Biochemist: The target is the bacterial ribosomal processing cysteine protease Prp: MVEVFFPRPVGTRLRLKVTGHARADTKGKDPVCAAVSALVQIFLGGMEREVQATVEGIFEEGLCDVQVAVKPSRQAEFTAISRVFRFGFEKLAQDYPSHIRIVN

The starting design is a 93-residue minibinder: NPIPELDFKELEKLFDKDPKKAIEEAKEYLDELEEFVKNSKSQVAKKTVKMAQNKAEKLEKQVKKYPDEESKKAIKASLIASLSLAKQLVEMR

A model of the two together, with the target as the first chain:
């Protein structure tokens, strides 16, 4: 079970926690975990590049627990990007309810 | 500086012929990406490369363990996706 904690930002800050998106032995067959991993990586990389976010915390295969922060001047963009990616995780959870749970 | 290049089509062909060598080549490419981002301010780029390195190690074990064609096809897809994502995030830094 992949668990996704992706709340609305509080001002210029967001905690993102995603766990269980890596399995020890799947014979290479793990499309749900691959999709989740890609969303996490693109979200964090995109935030760093597009709004110069700072990303601090744990970011490893199967375990992401990070704080994302931006300067106040980038808050509107930060919020908009967060909404786009939260929709993505919600859609995946809807499509794979036995594999992904939103735990906000 | 230009990002290290990889010919993904040639890597896929190599995987079909010799999966172990293809994964070894993938690991060498990831080592080049690691050196490339060594002094980058992007923590996500550095961690993404490390995640891809760990994934390649995992896939190497899986290809030895599951030699059937269906598993190899899935392992190849995972390897290519992991390399492509790592390269893209390094380019984004």
């Amino acid at each position: 079970m992949v668990e996704v904690f992706f709340p609305r930002p509080v001002g210029t800050r967001l905690r993102l926690k995603v766990t269980g998106h890596a399995r020890a032995d799947t014979k290479g067959k793990d499309p749900v975990c691959a999709a989740v991993s890609a969303l996490v990586q693109i979200f964090l990389g995109g935030m760093e590049r597009e709004v110069q976010a700072t990303v601090e915390g744990i970011f490893e295969e199967g375990l992401c627990d990070v704080q994302v922060a931006v300067k106040p001047s980038r808050q509107a963009e930060f919020t908009a990007i967060s909404r786009v990616f939260r929709f993505g995780f919600e859609k995946l959870a809807q499509d794979y309810p036995s594999h992904i749970r939103i735990v906000n | 500086n230009p990002i290290p290049e990889l010919d993904f089509k040639e890597l896929e062909k190599l995987f079909d012929k010799d999966p172990k060598k293809a994964i070894e080549e993938a690991k060498e490419y990831l080592d080049e990406l690691e050196e490339f981002v060594k002094n980058s301010k992007s923590q996500v780029a550095k961690k993404t490369v490390k995640m891809a390195q760990n994934k390649a190690e995992k896939l190497e074990k899986q290809v030895k363990k599951y030699p059937d064609e269906e598993s190899k096809k899935a392992i190849k897809a995972s390897l290519i996706a992991s390399l492509s994502l790592a390269k893209q995030l390094v380019e984004m830094r």

Where does it sit?

Structural biologist: Every structure and every shift in binding here comes from computation, and none has been checked by measurement. The binder uses mainly its third and fourth helices. At one end, its Val44 lies against target Leu44, Gly45, Glu48, Val55 and Phe59. In the middle, binder Met51, Leu85 and Leu89 gather around target Gln41. At the other end, binder Gln62, Lys65, Tyr66, Glu70, Ala74 and Ser78 meet a target loop, from Asp25 to Lys29. Each variant is compared with its parent, the best design so far.

Biochemist: What does S78V/L85N do, in helix 4?

Structural biologist: Predicted binding is weaker. In the parent, Ser78 hydrogen-bonds to the backbone of target Gly28, and Leu85 rests against target Ala38, Gln41 and Ile42. Removing a hydroxyl and making a hydrophobic contact polar could both hurt, but the variant cannot be placed reliably on the target.

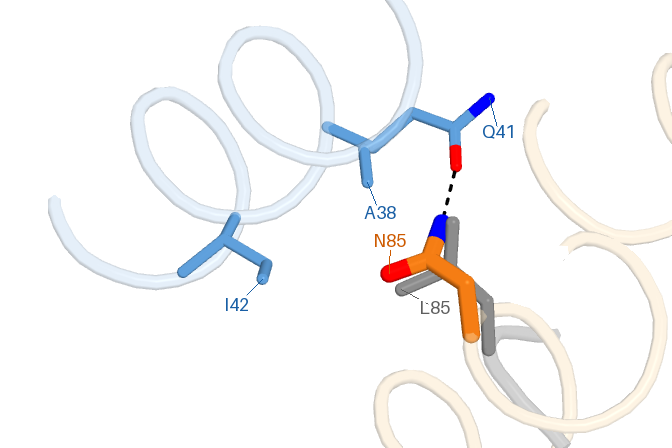
L85N beside target Ala38, Gln41 and Ile42, with the old side chain gray, the new one orange and target residues blue. Throughout, dashed lines are the polar contacts of just the one model drawn; only those that persist from model to model count as bonds in the text.

Biochemist: And V44H/M51R/L85D?

Structural biologist: Predicted binding is about the same, so the parent stays. The binder adopts a different pose: His44 and Arg51 have no lasting contacts, and Asp85 trades leucine's packing for a salt bridge with target Arg23. That says little about whether the original pose tolerates these residues.

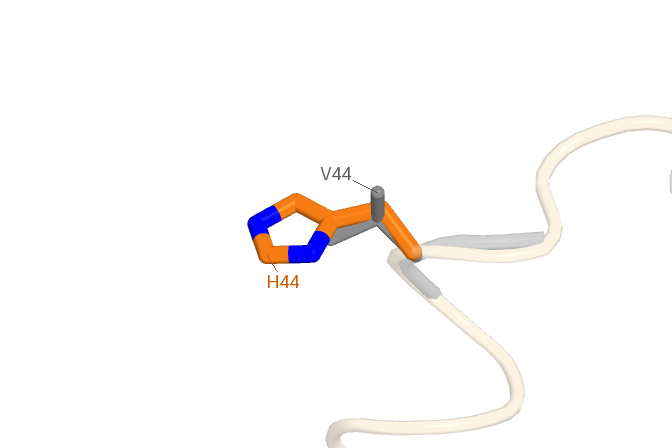
V44H, with the old binder laid onto the new pose and no target residue near enough to draw.

Biochemist: What about A74N, in helix 4?

Structural biologist: It gives stronger predicted binding and becomes the parent. Alanine touches only target Gly28, whereas asparagine also reaches Lys29. Elsewhere, binder Met92 gains contact with target Gly45, while binder Glu70 loses its salt bridge to Lys29. A somewhat longer, polar side chain may fit this loop better.

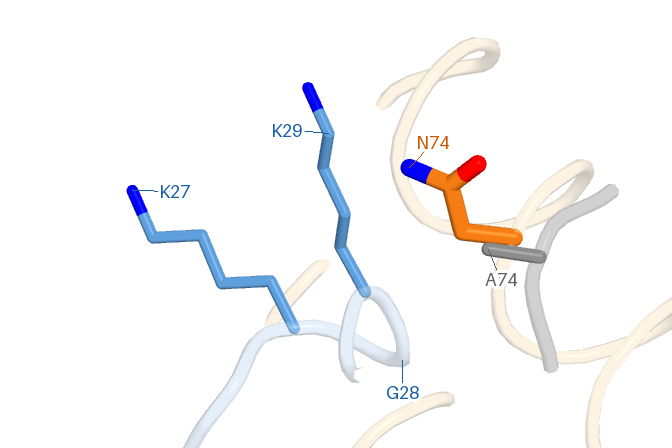
A74N beside target Lys27, Gly28 and Lys29.

Biochemist: How does Q62L/N74I/K87R compare?

Structural biologist: Predicted binding is much weaker. Leucine cannot make Gln62's hydrogen bond to the backbone of target Gly28, and Ile74 only grazes target Lys27. Binder Ser78 also loses its bond to Gly28. Position 87 has no stable contact either way, so I suspect the loosened hold on the loop.

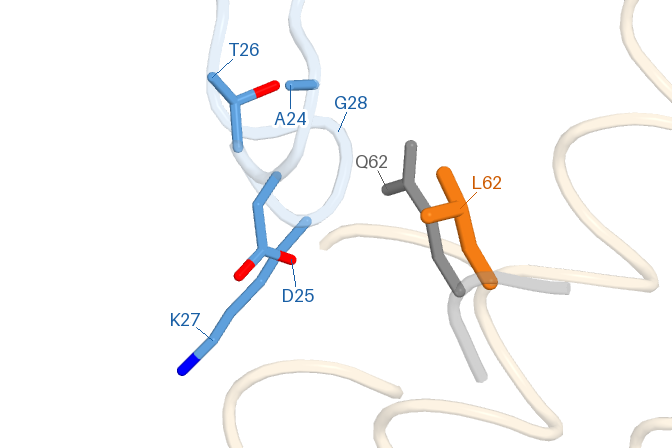
Q62L with target Ala24, Asp25, Thr26, Lys27 and Gly28.

Biochemist: What happens with Y66W/L85M?

Structural biologist: The pair weakens predicted binding. Tyr66, in a binder loop, hydrogen-bonds to target Asp25 and lies against it and Lys27; tryptophan lacks the hydroxyl and meets Thr26 instead. Met85 keeps target Ala38 and Gln41 but misses Ile42. Binder Gln62 and Lys65 lose polar links to the loop, and a new salt bridge from binder Lys55 to target Glu61 apparently cannot compensate.

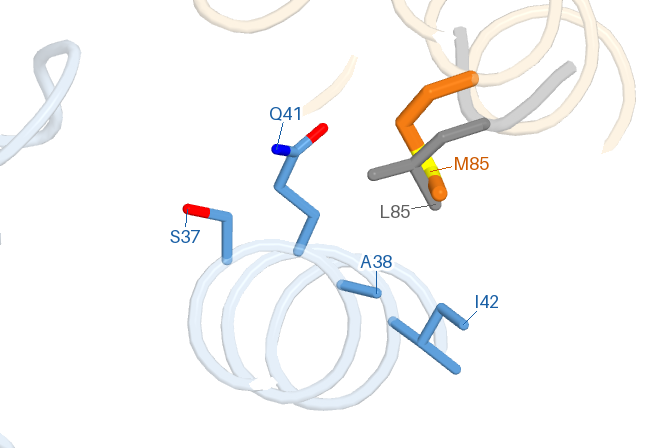
L85M among target Ser37, Ala38, Gln41 and Ile42.

Biochemist: And I75Y alone, in helix 4?

Structural biologist: Binding is predicted to be far weaker. Isoleucine only brushes target Lys27 and Gly28, while tyrosine presses against both. Although polar contacts appear elsewhere, binder Val44 loses target Phe59, Met51 loses target Glu61, and Gln62 loses its bond to Gly28. The bulky ring may nudge the whole binder out of position.

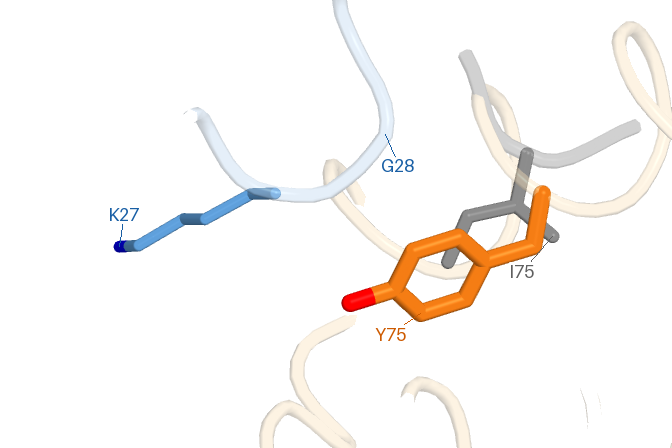
I75Y next to target Lys27 and Gly28.

Biochemist: What comes of Q43K/T48S, in helix 3?

Structural biologist: Predicted binding is stronger, and both changes join A74N in the parent. Gln43 hardly reaches target Glu48, but Lys43 makes a backbone hydrogen bond to it and a salt bridge with target Glu56. Ser48 hydrogen-bonds to target Gln41, which threonine only skims. Either gain could outweigh the packing lost on target Val55 and Ile42; I cannot separate them.

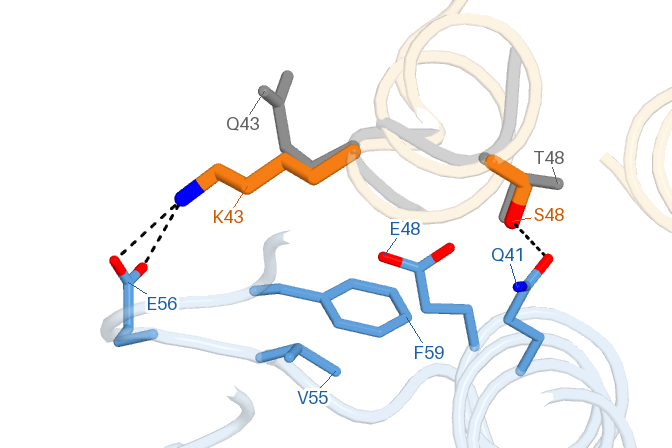
Q43K/T48S with target Gln41, Glu48, Val55, Glu56 and Phe59.

Biochemist: How about V44F/Q62L/N74E?

Structural biologist: Much weaker predicted binding, with no dependable placement. In the parent, Val44 sits against target Leu44, Gly45, Glu48 and Phe59, Gln62 bonds to the backbone of target Ala24, Lys27 and Gly28, and Asn74 contacts target Gly28 and Lys29. Added bulk, lost hydrogen bonding or the new charge could each contribute.

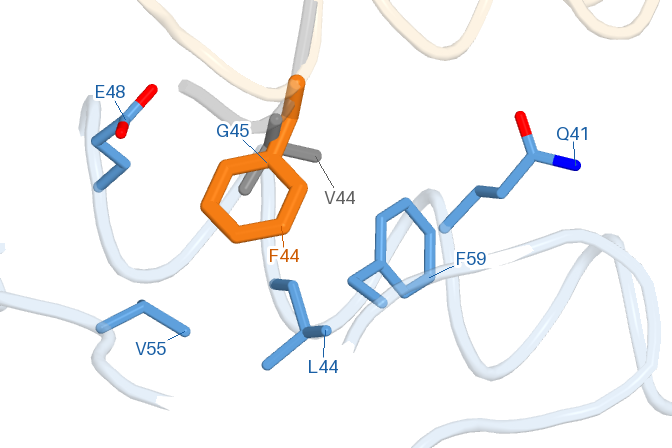
V44F with target Gln41, Leu44, Gly45, Glu48, Val55 and Phe59.

Biochemist: What does K58R do, in helix 3?

Structural biologist: It leaves predicted binding essentially unchanged and is not kept. Both side chains form a salt bridge with target Glu61, so their shared charge may be what counts. Arginine adds contact with target Ala24, and binder Lys47 pairs with target Glu60, without evident benefit.

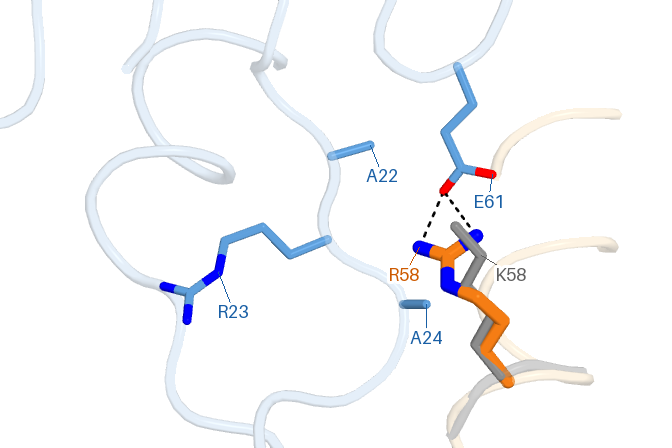
K58R near target Ala22, Arg23, Ala24 and Glu61.

Biochemist: And V44L/Y66R/S71A?

Structural biologist: That makes predicted binding far weaker, and the pose is too uncertain to read. Leucine may fit poorly where Val44 meets the target helix, and arginine replaces the tyrosine that holds target Asp25. Ser71 has only a glancing contact with target Lys27 to lose, though no single change can be blamed.

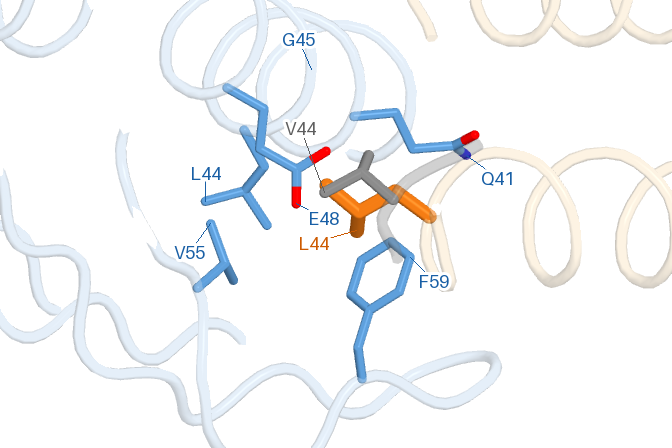
V44L with target Gln41, Leu44, Gly45, Glu48, Val55 and Phe59.

Biochemist: What about V44N by itself?

Structural biologist: Predicted binding is much weaker, again without a trustworthy pose. Asparagine is close to valine in size, so polarity is the likelier problem. An amide against target Leu44 and Phe59 would give up water without finding good hydrogen-bond partners.

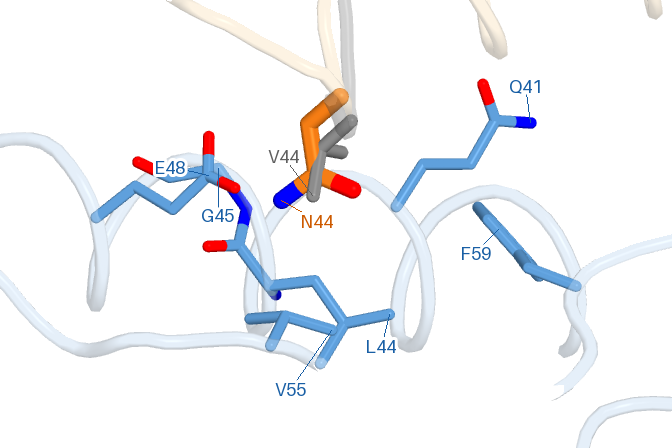
V44N with target Gln41, Leu44, Gly45, Glu48, Val55 and Phe59.

Biochemist: How does N74D fare?

Structural biologist: It is predicted to bind more weakly. Aspartate keeps asparagine's contacts with target Gly28 and Lys29 but forms no salt bridge with that lysine, and binder Gln62 loses its bond to the backbone of target Lys27. Since the shapes are similar, I infer that the negative charge is unwelcome.

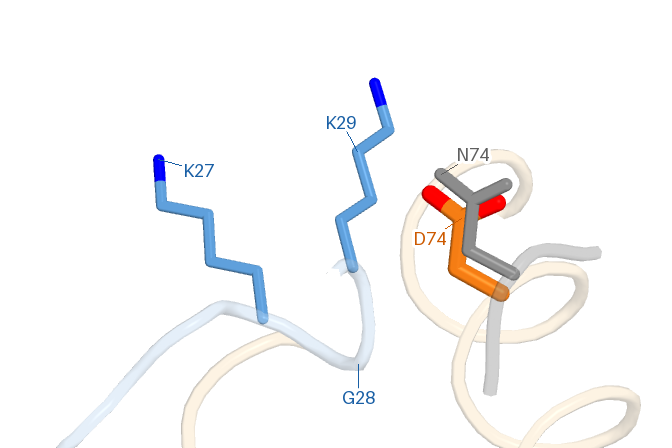
N74D beside target Lys27, Gly28 and Lys29.

Biochemist: And E69D/N74A, both in helix 4?

Structural biologist: Here predicted binding is far weaker. Position 69 makes no persistent contact with either side chain, while Ala74 retains target Lys29 but loses Gly28. Binder Met51 also leaves target Glu60 and Glu61, and Gln62 loses its bond to target Ala24. This fits the earlier gain from asparagine, although E69D may contribute.

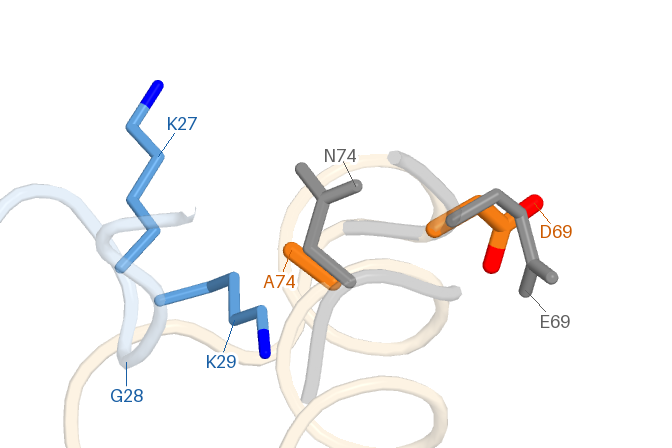
E69D/N74A with target Lys27, Gly28 and Lys29.

Biochemist: What is the result for I75Q?

Structural biologist: Much weaker predicted binding. In this parent Ile75 rests on target Lys27, which glutamine scarcely reaches. Binder Gln62 swaps its hydrogen bond to Lys27 for simple contact, Asn74 loses target Gly28, and Met51 loses target Glu61. Taken with I75Y, this suggests that isoleucine's compact, nonpolar shape helps seat its neighbours.

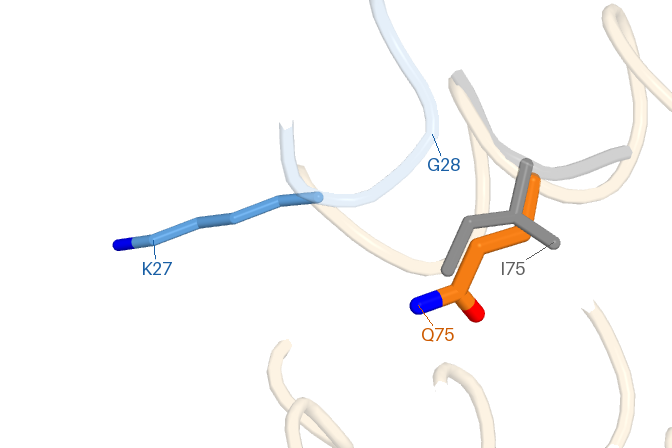
I75Q next to target Lys27 and Gly28.

Biochemist: What about K58E/Y66I/I75L?

Structural biologist: Predicted binding becomes far weaker. Glu58 puts a negative charge near target Glu61, replacing a salt bridge with likely repulsion. Ile66 and Leu75 both lose their hold on the target loop, and binder Met51 slips off target Glu60 and Glu61. Any of the three changes could be costly.

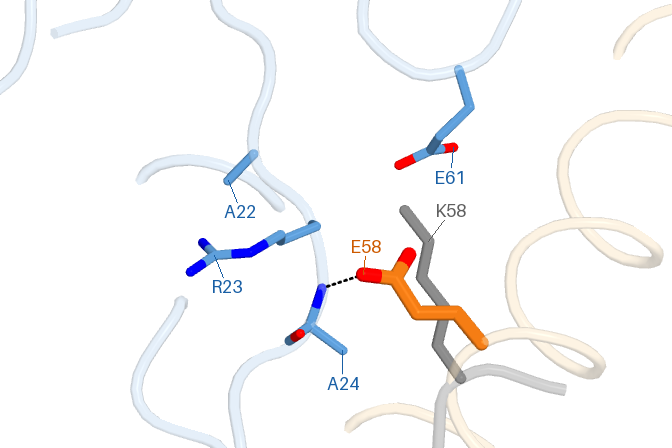
K58E near target Ala22, Arg23, Ala24 and Glu61.

Biochemist: And S71R, early in helix 4?

Structural biologist: The prediction is weaker binding. Serine and arginine both just brush target Lys27, so the direct contact doesn't explain it. However, binder Lys65 and Tyr66 lose their polar links to target Asp25, and Gln62 loses its bond to Lys27. A large cation may unsettle that network indirectly.

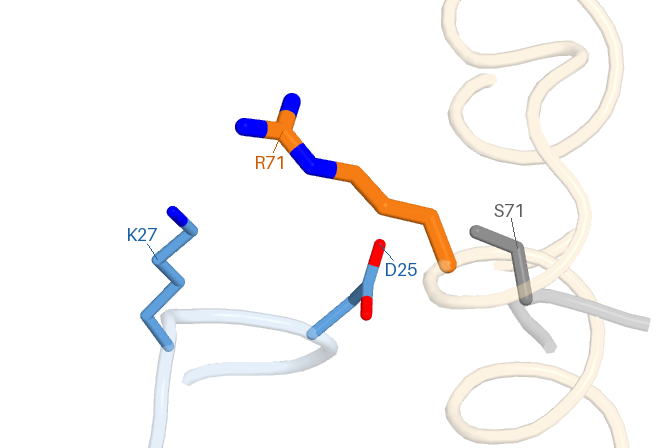
S71R with target Asp25 and Lys27.

Biochemist: How does L6K/K58R/L89M compare?

Structural biologist: Predicted binding is stronger, and all three changes are kept. In helix 4, Leu89 contacts only target Gln41, whereas the longer, flexible methionine also reaches Ile42. Binder Met92 gains contact with target Arg49. Arg58 preserves the bridge to target Glu61, and position 6, in a loop, has no lasting contact before or after. Because K58R alone is neutral, L89M is a plausible source, but no variant isolates it.

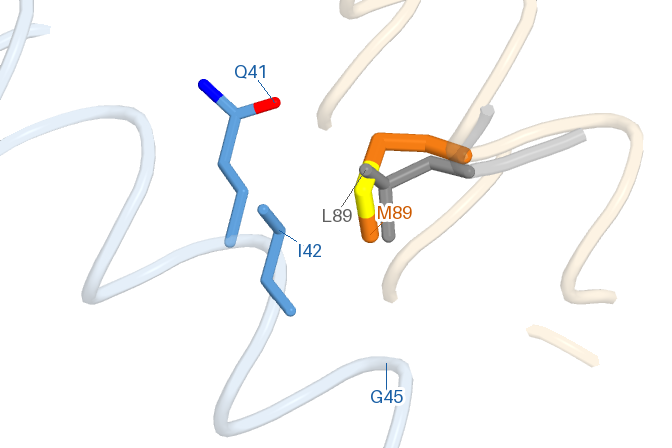
L89M beside target Gln41, Ile42 and Gly45.

Biochemist: What does S78K/L85G do?

Structural biologist: It leaves predicted binding much weaker. Lys78 exchanges serine's bond to target Gly28 for one to the backbone of Ala24 and a salt bridge with Asp30, while binder Gln62 loses its bonds to target Lys27 and Gly28. Gly85 gives up all of leucine's packing and may also destabilize the helix. The new polar contacts seem unable to cover those losses.

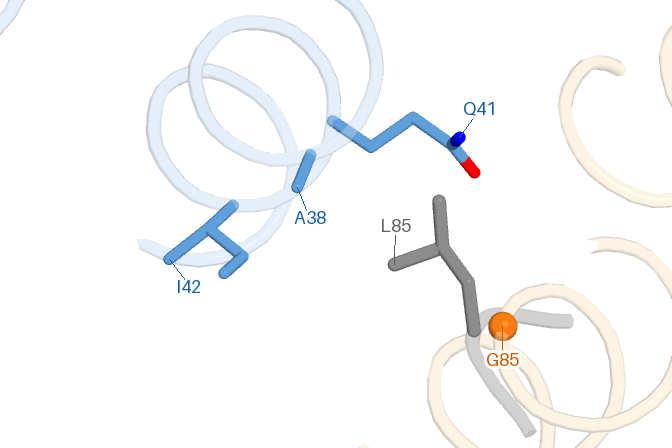
L85G with target Ala38, Gln41 and Ile42.

Biochemist: Which design comes out best overall?

Structural biologist: The one carrying L6K/Q43K/T48S/K58R/A74N/L89M. Its predicted binding is far stronger than the starting design's, and its interface is modelled with confidence. Its sequence is: NPIPEKDFKELEKLFDKDPKKAIEEAKEYLDELEEFVKNSKSKVAKKSVKMAQNKAERLEKQVKKYPDEESKKNIKASLIASLSLAKQMVEMR

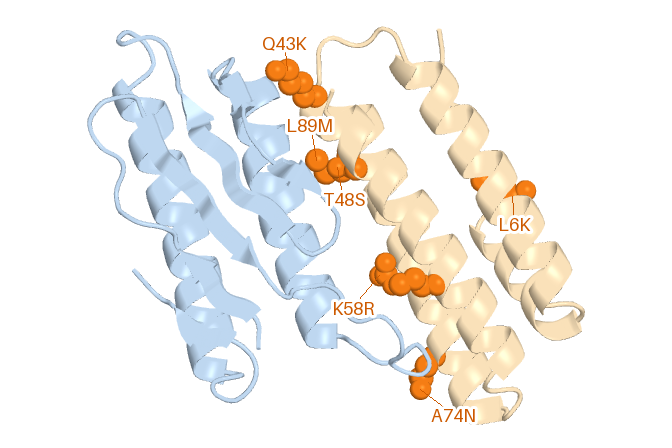
The final complex, with the target pale blue, the binder pale orange and side chains that differ from the start as orange spheres.

Biochemist: So what does this target want from a binder?

Structural biologist: The predictions favor nonpolar packing along the target's helix and neighbouring strand. That means a small hydrophobic residue at binder position 44, where valine serves, with Met51, Leu85 and Met89 around target Gln41 and Met92 against Gly45 and Arg49. The best design adds Ser48 to bond with Gln41, and positive side chains at 43 and 58 facing target Glu56 and Glu61, though their separate contributions are uncertain.

At the target loop from Ala24 to Lys29, the predictions favor neutral polar side chains: binder Gln62 and Ser78 bonding to the backbone, Asn74 lying alongside, and Tyr66 joining the charged Lys65 at target Asp25. Nonpolar Ile75 appears to support that arrangement.

The clearest things to avoid, from single changes, are a polar amide at binder position 44, an acid at 74, a bulky ring or polar side chain at 75, and arginine at 71. Combined changes also caution against enlarging Val44, reversing the charge at 58, or replacing Gln62, Tyr66, Ser78 or Leu85. In these predictions, an added contact is worth little if the binder loses its hold on the loop backbone.